# Mutating a minibinder against an ArsR family regulator

Target, an ArsR family transcriptional regulator from Actinomycetes: MIEYEGQRSGETPEVHAPAAALFHGLADPTRLMILEHLRSGEHKVKELTDHLGLAQSTVSAHLSCLRDCGLVVSRPAGRASMYSLANAQLLFALLDDANHYIGLSSSHELDTHDFAEIHGNESTLGATL

Starting minibinder, 63 residues: SDEFERYLRSPDPEERFFGATRWLLRRYEAGERGEPDGLSQAEAIRLFFAFVRERRRALREAQ

Structure prediction before any mutation:
Amino acid sequence: MIEYEGQRSGETPEVHAPAAALFHGLADPTRLMILEHLRSGEHKVKELTDHLGLAQSTVSAHLSCLRDCGLVVSRPAGRASMYSLANAQLLFALLDDANHYIGLSSSHELDTHDFAEIHGNESTLGATL
Amino acid sequence: SDEFERYLRSPDPEERFFGATRWLLRRYEAGERGEPDGLSQAEAIRLFFAFVRERRRALREAQ
């Protein structure tokens, strides 16, 4: 019966739900790729499918998830919907910090630098997988 | 790997990044299907960030 009263009127129970939704939305490599591709600006679904090599229904489902998480917005542009980042500055600041954190702890994981150099000498598939 | 090699030959860091991400997503999908050469979600996310770091380095060097 007793609910937590610690919530201020200006901070709804959503404070924790938005955080969980945010990290859930970010915890997918396809969604991360979509977000990174949107850094350059608005895109149609077809442009994203061309870049990612994925089915349009797959990209559309991920975009719907990202919109529900508050990470992207859409607007009509003629016959197409244009998708863009809801707040690019905040998103990429967060991802930059995550990237830095990952870089500090990634000495035991594959690295794109190693991957690129290994590709010139050897396949990364043999090194890790 | 042939497709990844093609993208790595591009002089454009953006094209190299897009090729890397296509390769990554294919390996991630393979992992979702249980294929032995597939990537786990954790591996795929870490590789994504590694590719982002390399892309940023390449863009700075092109300036």

The site centers on a largely nonpolar patch formed by target Pro29, Thr30, Leu32 and Met33, with Glu36 at its edge. Binder helix 2 reaches from this patch toward target His37 and the stretch from Asp50 to Leu54. Binder helix 3 crosses the same patch and continues to target Leu95, Asp96, Asn99 and Ile102.

The structures and binding effects described here, however plausible, are computed predictions rather than measurements. Each mutant is made from the current lead and compared with it, beginning with the starting design.

## F49L

F49L binding outlook: likely strongly negative. Binder Phe49, on helix 3, rests against target Leu95, Ala98, Asn99 and Ile102. With leucine there, the binder has no reliable modelled placement. Leucine is still hydrophobic, so the ring's size or flat shape probably matters. Phe49 stays.

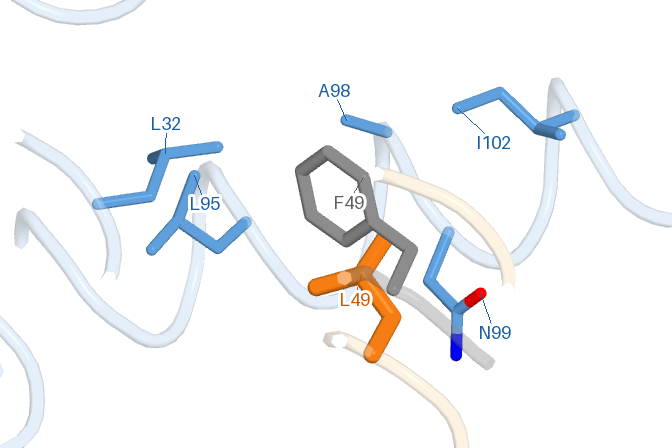
F49L beside target Leu95, Ala98, Asn99 and Ile102, with the old side chain gray, the new one orange and target residues blue. In every panel, a dashed line is a polar contact in that particular model; some don't hold up in repeat predictions, and the text doesn't count them.

## L24M + L25F + G38A

L24M + L25F + G38A, when placed in the current lead, shifts predicted binding sharply for the worse. On binder helix 2, Leu24 touches target Met33, while Leu25 nestles among target Thr30, Met33, Leu52 and Leu54. Binder Gly38 lies in a loop without lasting target contact. The mutant cannot be positioned with confidence. Crowding at position 25 or strain in the loop could be responsible, but the effects cannot be separated here. The set is dropped.

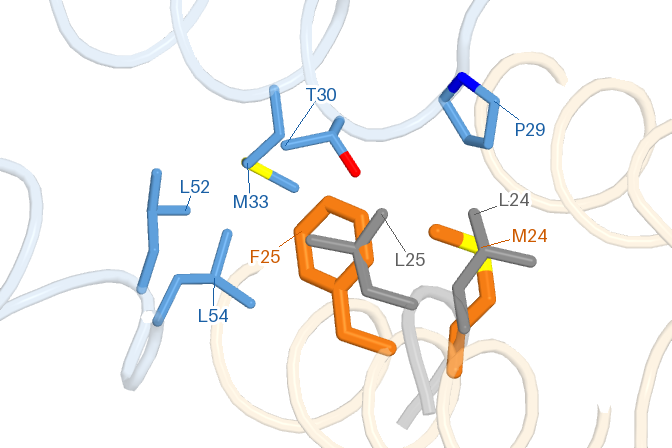
L25F and L24M near target Pro29, Thr30, Met33, Leu52 and Leu54.

## F49M

When F49M is introduced into the current lead, predicted binding declines. Binder Met49 still reaches target Leu95 and Asn99 but loses Ala98 and Ile102. The binder shifts, and its Arg46 meets target Leu110. A flexible methionine seems to cover only part of the surface that the ring occupies, and the lead is unchanged.

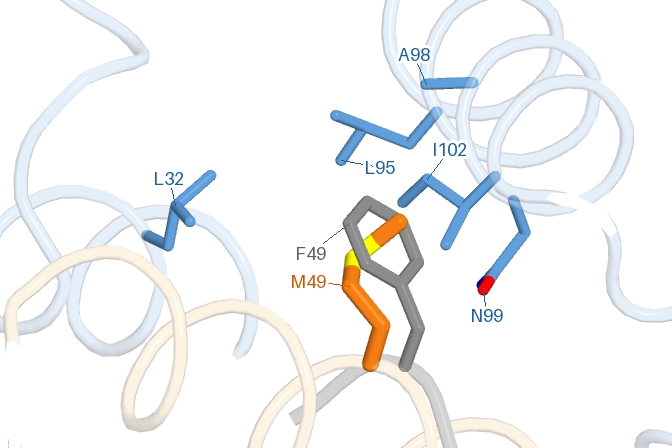
F49M with target Leu95, Ala98, Asn99 and Ile102.

## Y28K

Given Y28K, the mutant is expected to fall short of the current lead in binding. Binder Tyr28, on helix 2, lies against target Pro29, whereas the lysine mutant has no dependable bound arrangement. Aromatic rings stack well on proline, and a flexible, charged chain is probably a poor substitute. Tyr28 is retained.

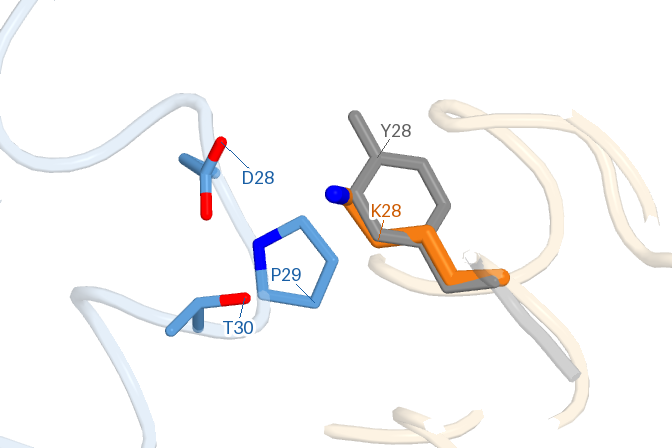
Y28K next to target Asp28, Pro29 and Thr30.

## F49T

F49T binding outlook: likely negative, by a wide margin. The model no longer settles on a placement for the binder. Short, branched threonine presumably cannot span target Leu95 and Ile102 as binder Phe49 does. The mutation is discarded.

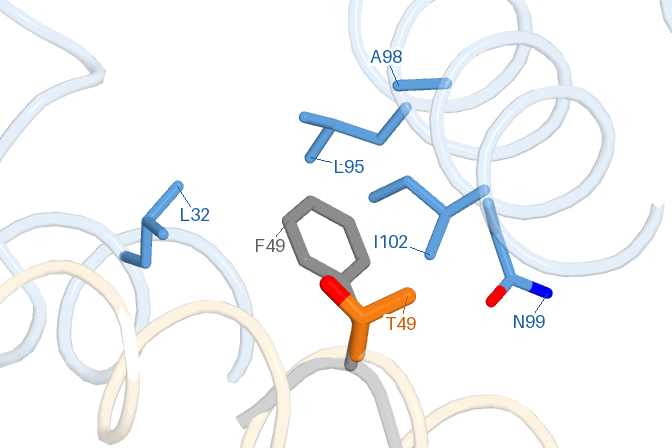
F49T among target Leu32, Leu95, Ala98, Asn99 and Ile102.

## F49S

F49S, placed in the current lead, moves computed binding far in the unfavorable direction. Again no trustworthy complex emerges. Small, polar serine would leave the target's nonpolar surface at Leu95, Ala98 and Ile102 uncovered, which may explain the loss. The lead keeps Phe49.

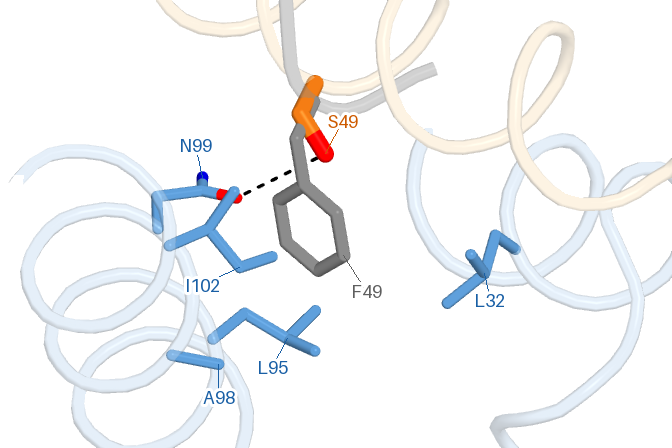
F49S facing target Leu95, Ala98, Asn99 and Ile102.

## F48R

When F48R is introduced, predicted binding declines steeply. Binder Phe48, on helix 3, covers target Leu32, Met33 and Glu36, while the mutant's position on the target is uncertain. Arginine could in principle pair with that glutamate, but burying a charge against leucine and methionine likely costs more than it returns. Phe48 stays.

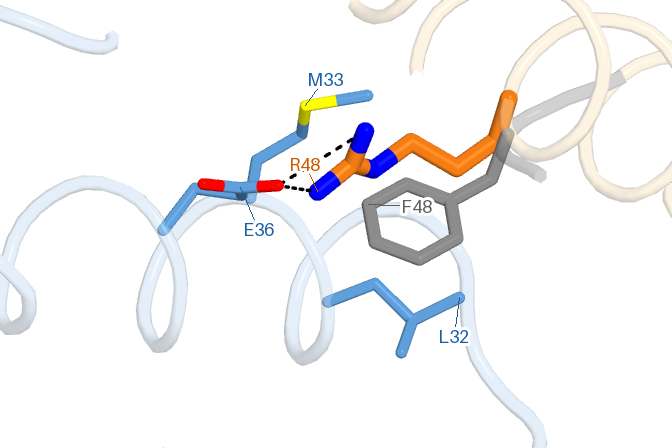
F48R against target Leu32, Met33 and Glu36.

## L25D

Given L25D, the mutant is expected to bind far less well than the current lead, and it yields no convincing bound structure. Binder Leu25 has nonpolar partners in target Met33, Leu52 and Leu54. A carboxylate there would probably shed water with little compensation. The mutation is not kept.

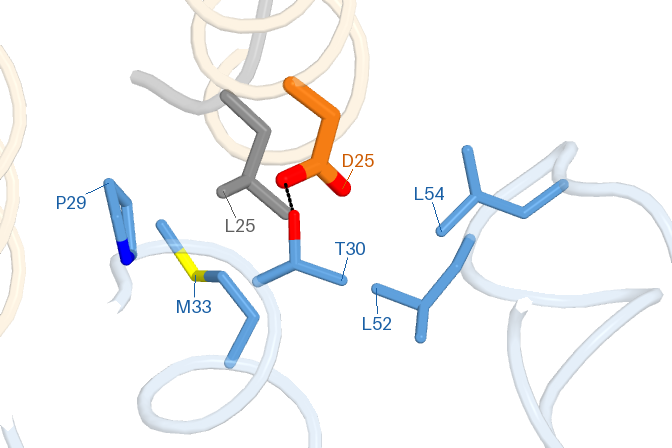
L25D with target Thr30, Met33, Leu52 and Leu54.

## L25W

L25W binding outlook: likely very unfavorable. Tryptophan preserves hydrophobic character, yet the binder's placement again becomes unreliable. The space among target Thr30, Met33, Leu52 and Leu54 may be too tight for a ring, which would also fit the earlier mutant containing L25F. Binder Leu25 remains.

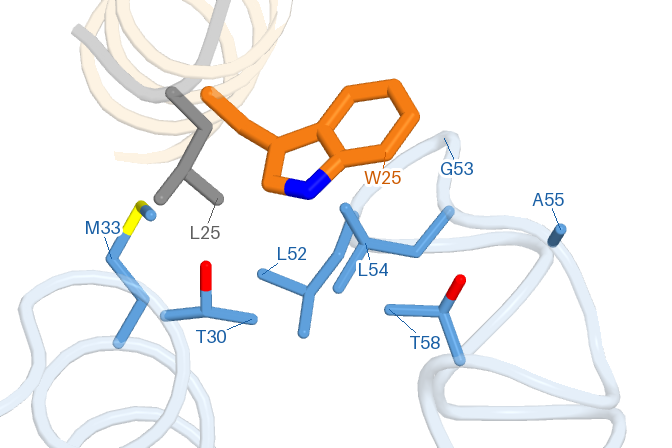
L25W surrounded by target Thr30, Met33, Leu52, Leu54 and Thr58.

## E43D

E43D, when placed in the current lead, leaves predicted binding about where it was. Neither acid at this helix 3 position holds a contact with the target, so shortening it plausibly matters little. Elsewhere, binder Ala20 meets target Leu129, and binder Arg53 loses its salt bridge to target Asp111. The lead is unchanged.

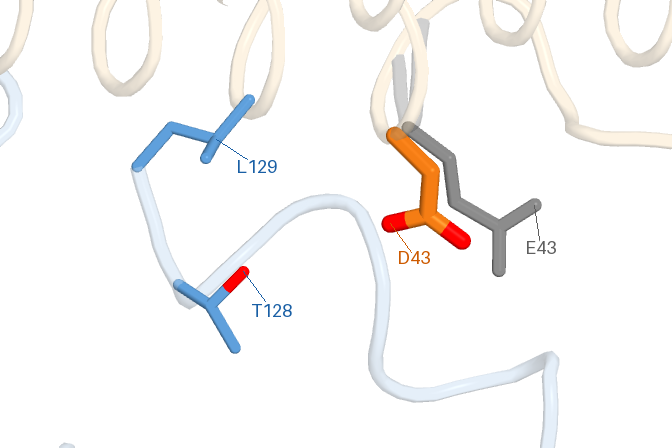
E43D with target Thr128 and Leu129.

## R56K

When R56K is introduced into the current lead, predicted binding improves. Arginine and lysine at this helix 3 position both form a salt bridge with target Asp96. Binder Leu25 loses contact with target Leu54, and the bridge from binder Arg53 to target Asp111 disappears. These contacts do not explain the gain. The mutant becomes the current lead.

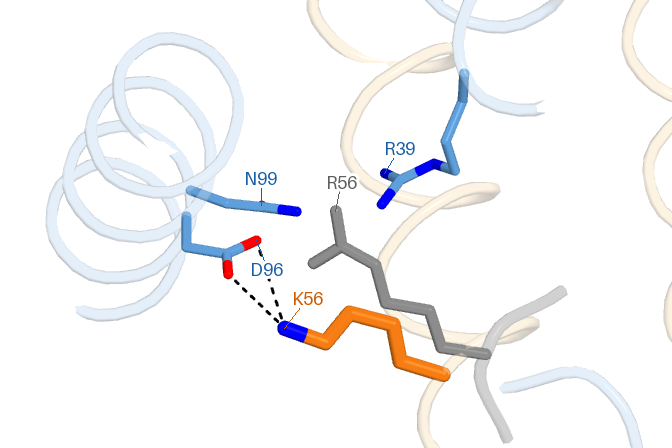
R56K near target Arg39, Asp96 and Asn99.

## F48H + R53H + R55E

Given F48H + R53H + R55E, the mutant is expected to trail the current lead in binding. All three sit on binder helix 3. His48 keeps the phenylalanine's contacts with target Leu32, Met33 and Glu36, though with a more polar ring. Binder His53 only grazes target Asn99, to which arginine makes a hydrogen bond, and binder Glu55 gives up the salt bridge to target Glu36.

The binder also shifts: its Phe18 and Val52 gain contacts with target His51 and Glu36, respectively, while its Phe49 backbone loses a hydrogen bond to target Asn99. The lost polar pairings are a plausible cause, but no single mutation can be blamed. None is carried forward.

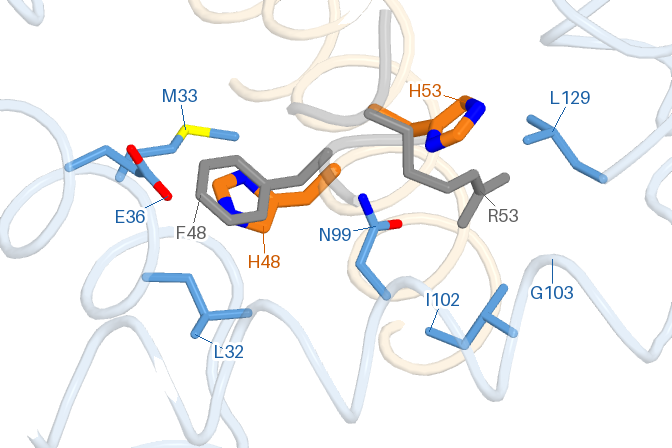
R53H and F48H with target Leu32, Met33, Glu36, Asn99 and Ile102.

## R57Q

R57Q binding outlook: likely neutral. Position 57 on binder helix 3 has no persistent target partner as either arginine or glutamine, so its charge appears dispensable. Binder Phe18 picks up target His51 without evident benefit. The lead keeps Arg57.

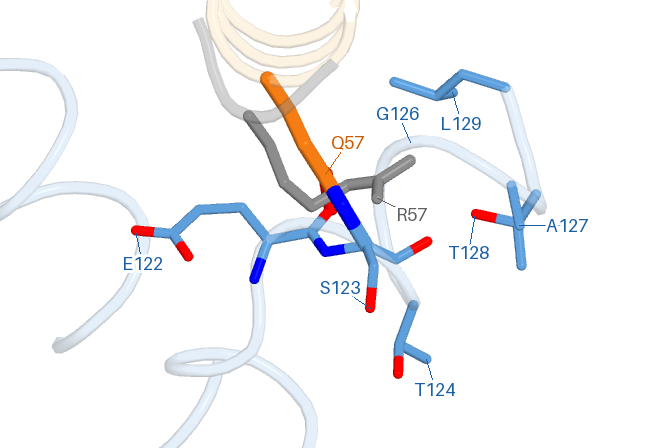
R57Q alongside target Glu122, Ser123, Thr124, Thr128 and Leu129.

## E29Y + G31A + A50V

E29Y + G31A + A50V, when placed in the current lead, favorably shifts predicted binding. On binder helix 2, Glu29 only brushes target Leu54, whereas Tyr29 lies against it and hydrogen-bonds to target Thr30 and His62. Binder position 31 remains without a lasting contact, and position 50 on helix 3 trades a faint touch on target Asp111 for one on His108.

Binder Thr21 and Val52 also gain contacts with target His37 and Glu36, respectively, and binder Arg22 hydrogen-bonds to the backbone of target Asp50. Tyrosine's ring and hydroxyl suit this mixed surface, and alanine may steady the helix, but neither effect is isolated. All three mutations join R56K in the lead.

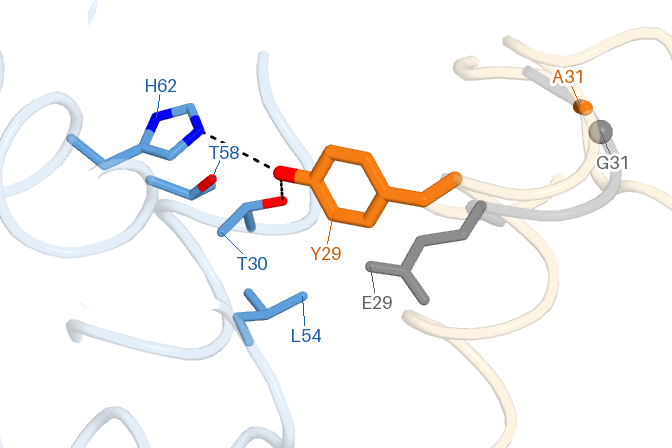
E29Y and G31A with target Thr30, Leu54, Thr58 and His62.

## L8F

When L8F is introduced, computed binding holds roughly steady. Binder Leu8, on helix 1, touches target Phe115 and His119, and phenylalanine keeps only the histidine. Binder Trp23 also loses target Ile118. These contacts near the target's C-terminus seem to contribute little. Leu8 stays in the lead.

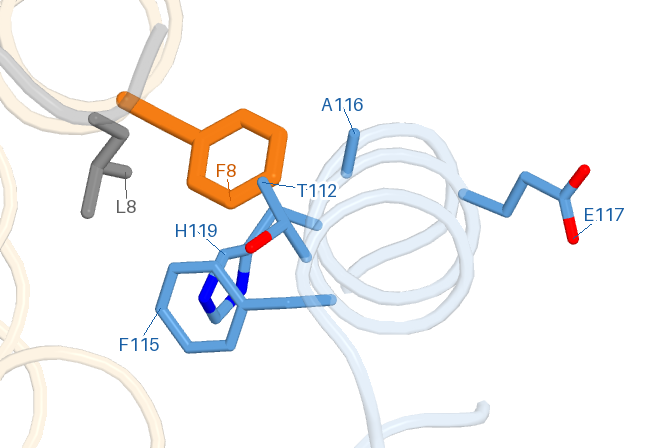
L8F near target Thr112, Phe115 and His119.

## R22E

Given R22E, the mutant is expected to fall short of the current lead in binding. Binder Arg22, on helix 2, hydrogen-bonds to the backbone of target Asp50 and lies along target Leu52 and Gly53. Glutamate merely skims target His51 and Leu52, and the binder moves. It cannot donate a hydrogen bond to a backbone carbonyl, and its charge is probably unwelcome at this C-terminal end of a target helix. Arg22 is retained.

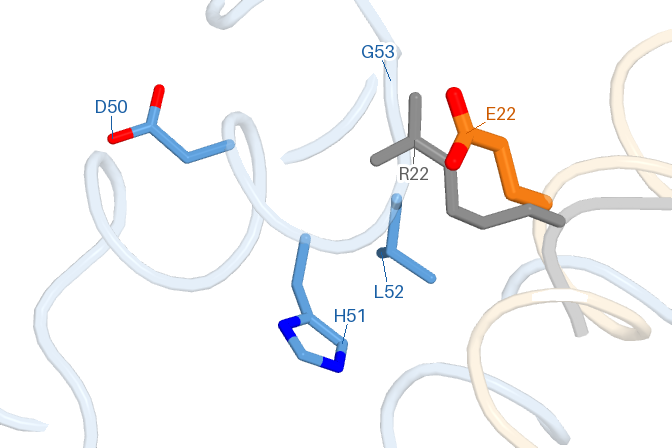
R22E beside target Asp50, His51, Leu52 and Gly53.

## L24M

L24M binding outlook: likely positive. Binder Met24, like leucine, contacts target Met33, but the binder settles differently. Its Arg22 adds a hydrogen bond to the backbone of target His51, and its Phe51 reaches target Met33 and Glu36. Binder Phe17, Trp23 and Ile45 lose target Glu36, Ile118 and Asp28, respectively.

Methionine's flexibility may allow a closer fit around target Met33. The result also suggests that L25F or G38A drove the earlier combined loss, although the background differs. L24M is kept.

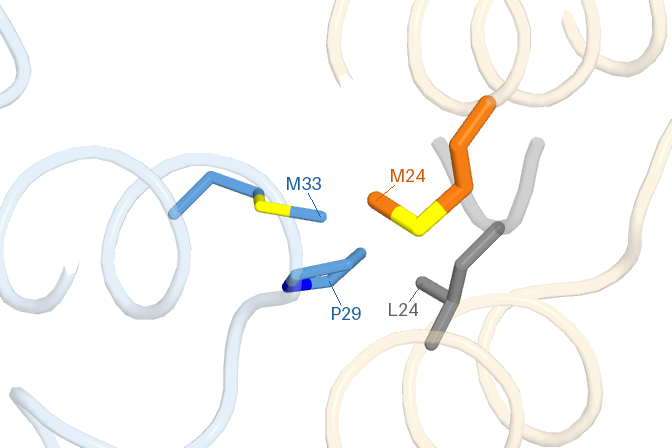
L24M with target Pro29 and Met33.

## The resulting design

The best design carries L24M + E29Y + G31A + A50V + R56K: SDEFERYLRSPDPEERFFGATRWMLRRYYAAERGEPDGLSQAEAIRLFFVFVRERKRALREAQ

It is predicted to bind far better than the starting design, and its interface is modelled with confidence.

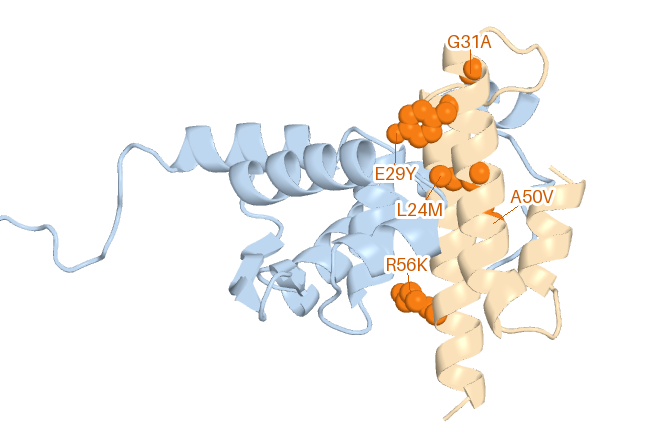
The whole final complex, with the target pale blue, the binder pale orange and side chains that differ from the start as orange spheres.

## What this target wants from a binder

The predictions favor a closely fitted hydrophobic core on binder helices 2 and 3. Phe49 beats every replacement tried against target Leu95, Asn99 and Ile102. Binder Phe48 covers target Leu32 and Met33, and binder Tyr28 offers a ring to target Pro29. Around target Met33, the binder does best with leucine at 25 and methionine at 24.

At the rim, the favored design pairs binder Arg22 with the target backbone at Asp50 and His51, binder Arg55 with target Glu36, and binder Lys56 with target Asp96. Binder Tyr29 links target Thr30 and Leu54. Positions 29 and 55 change only in combined mutants, so their individual value is less certain.

The predictions argue against smaller or nonaromatic side chains at binder position 49, a charge at 25, 28 or 48, a bulky ring at 25, and an acid at 22. The mutations tried at binder positions 8, 43 and 57 make little predicted difference.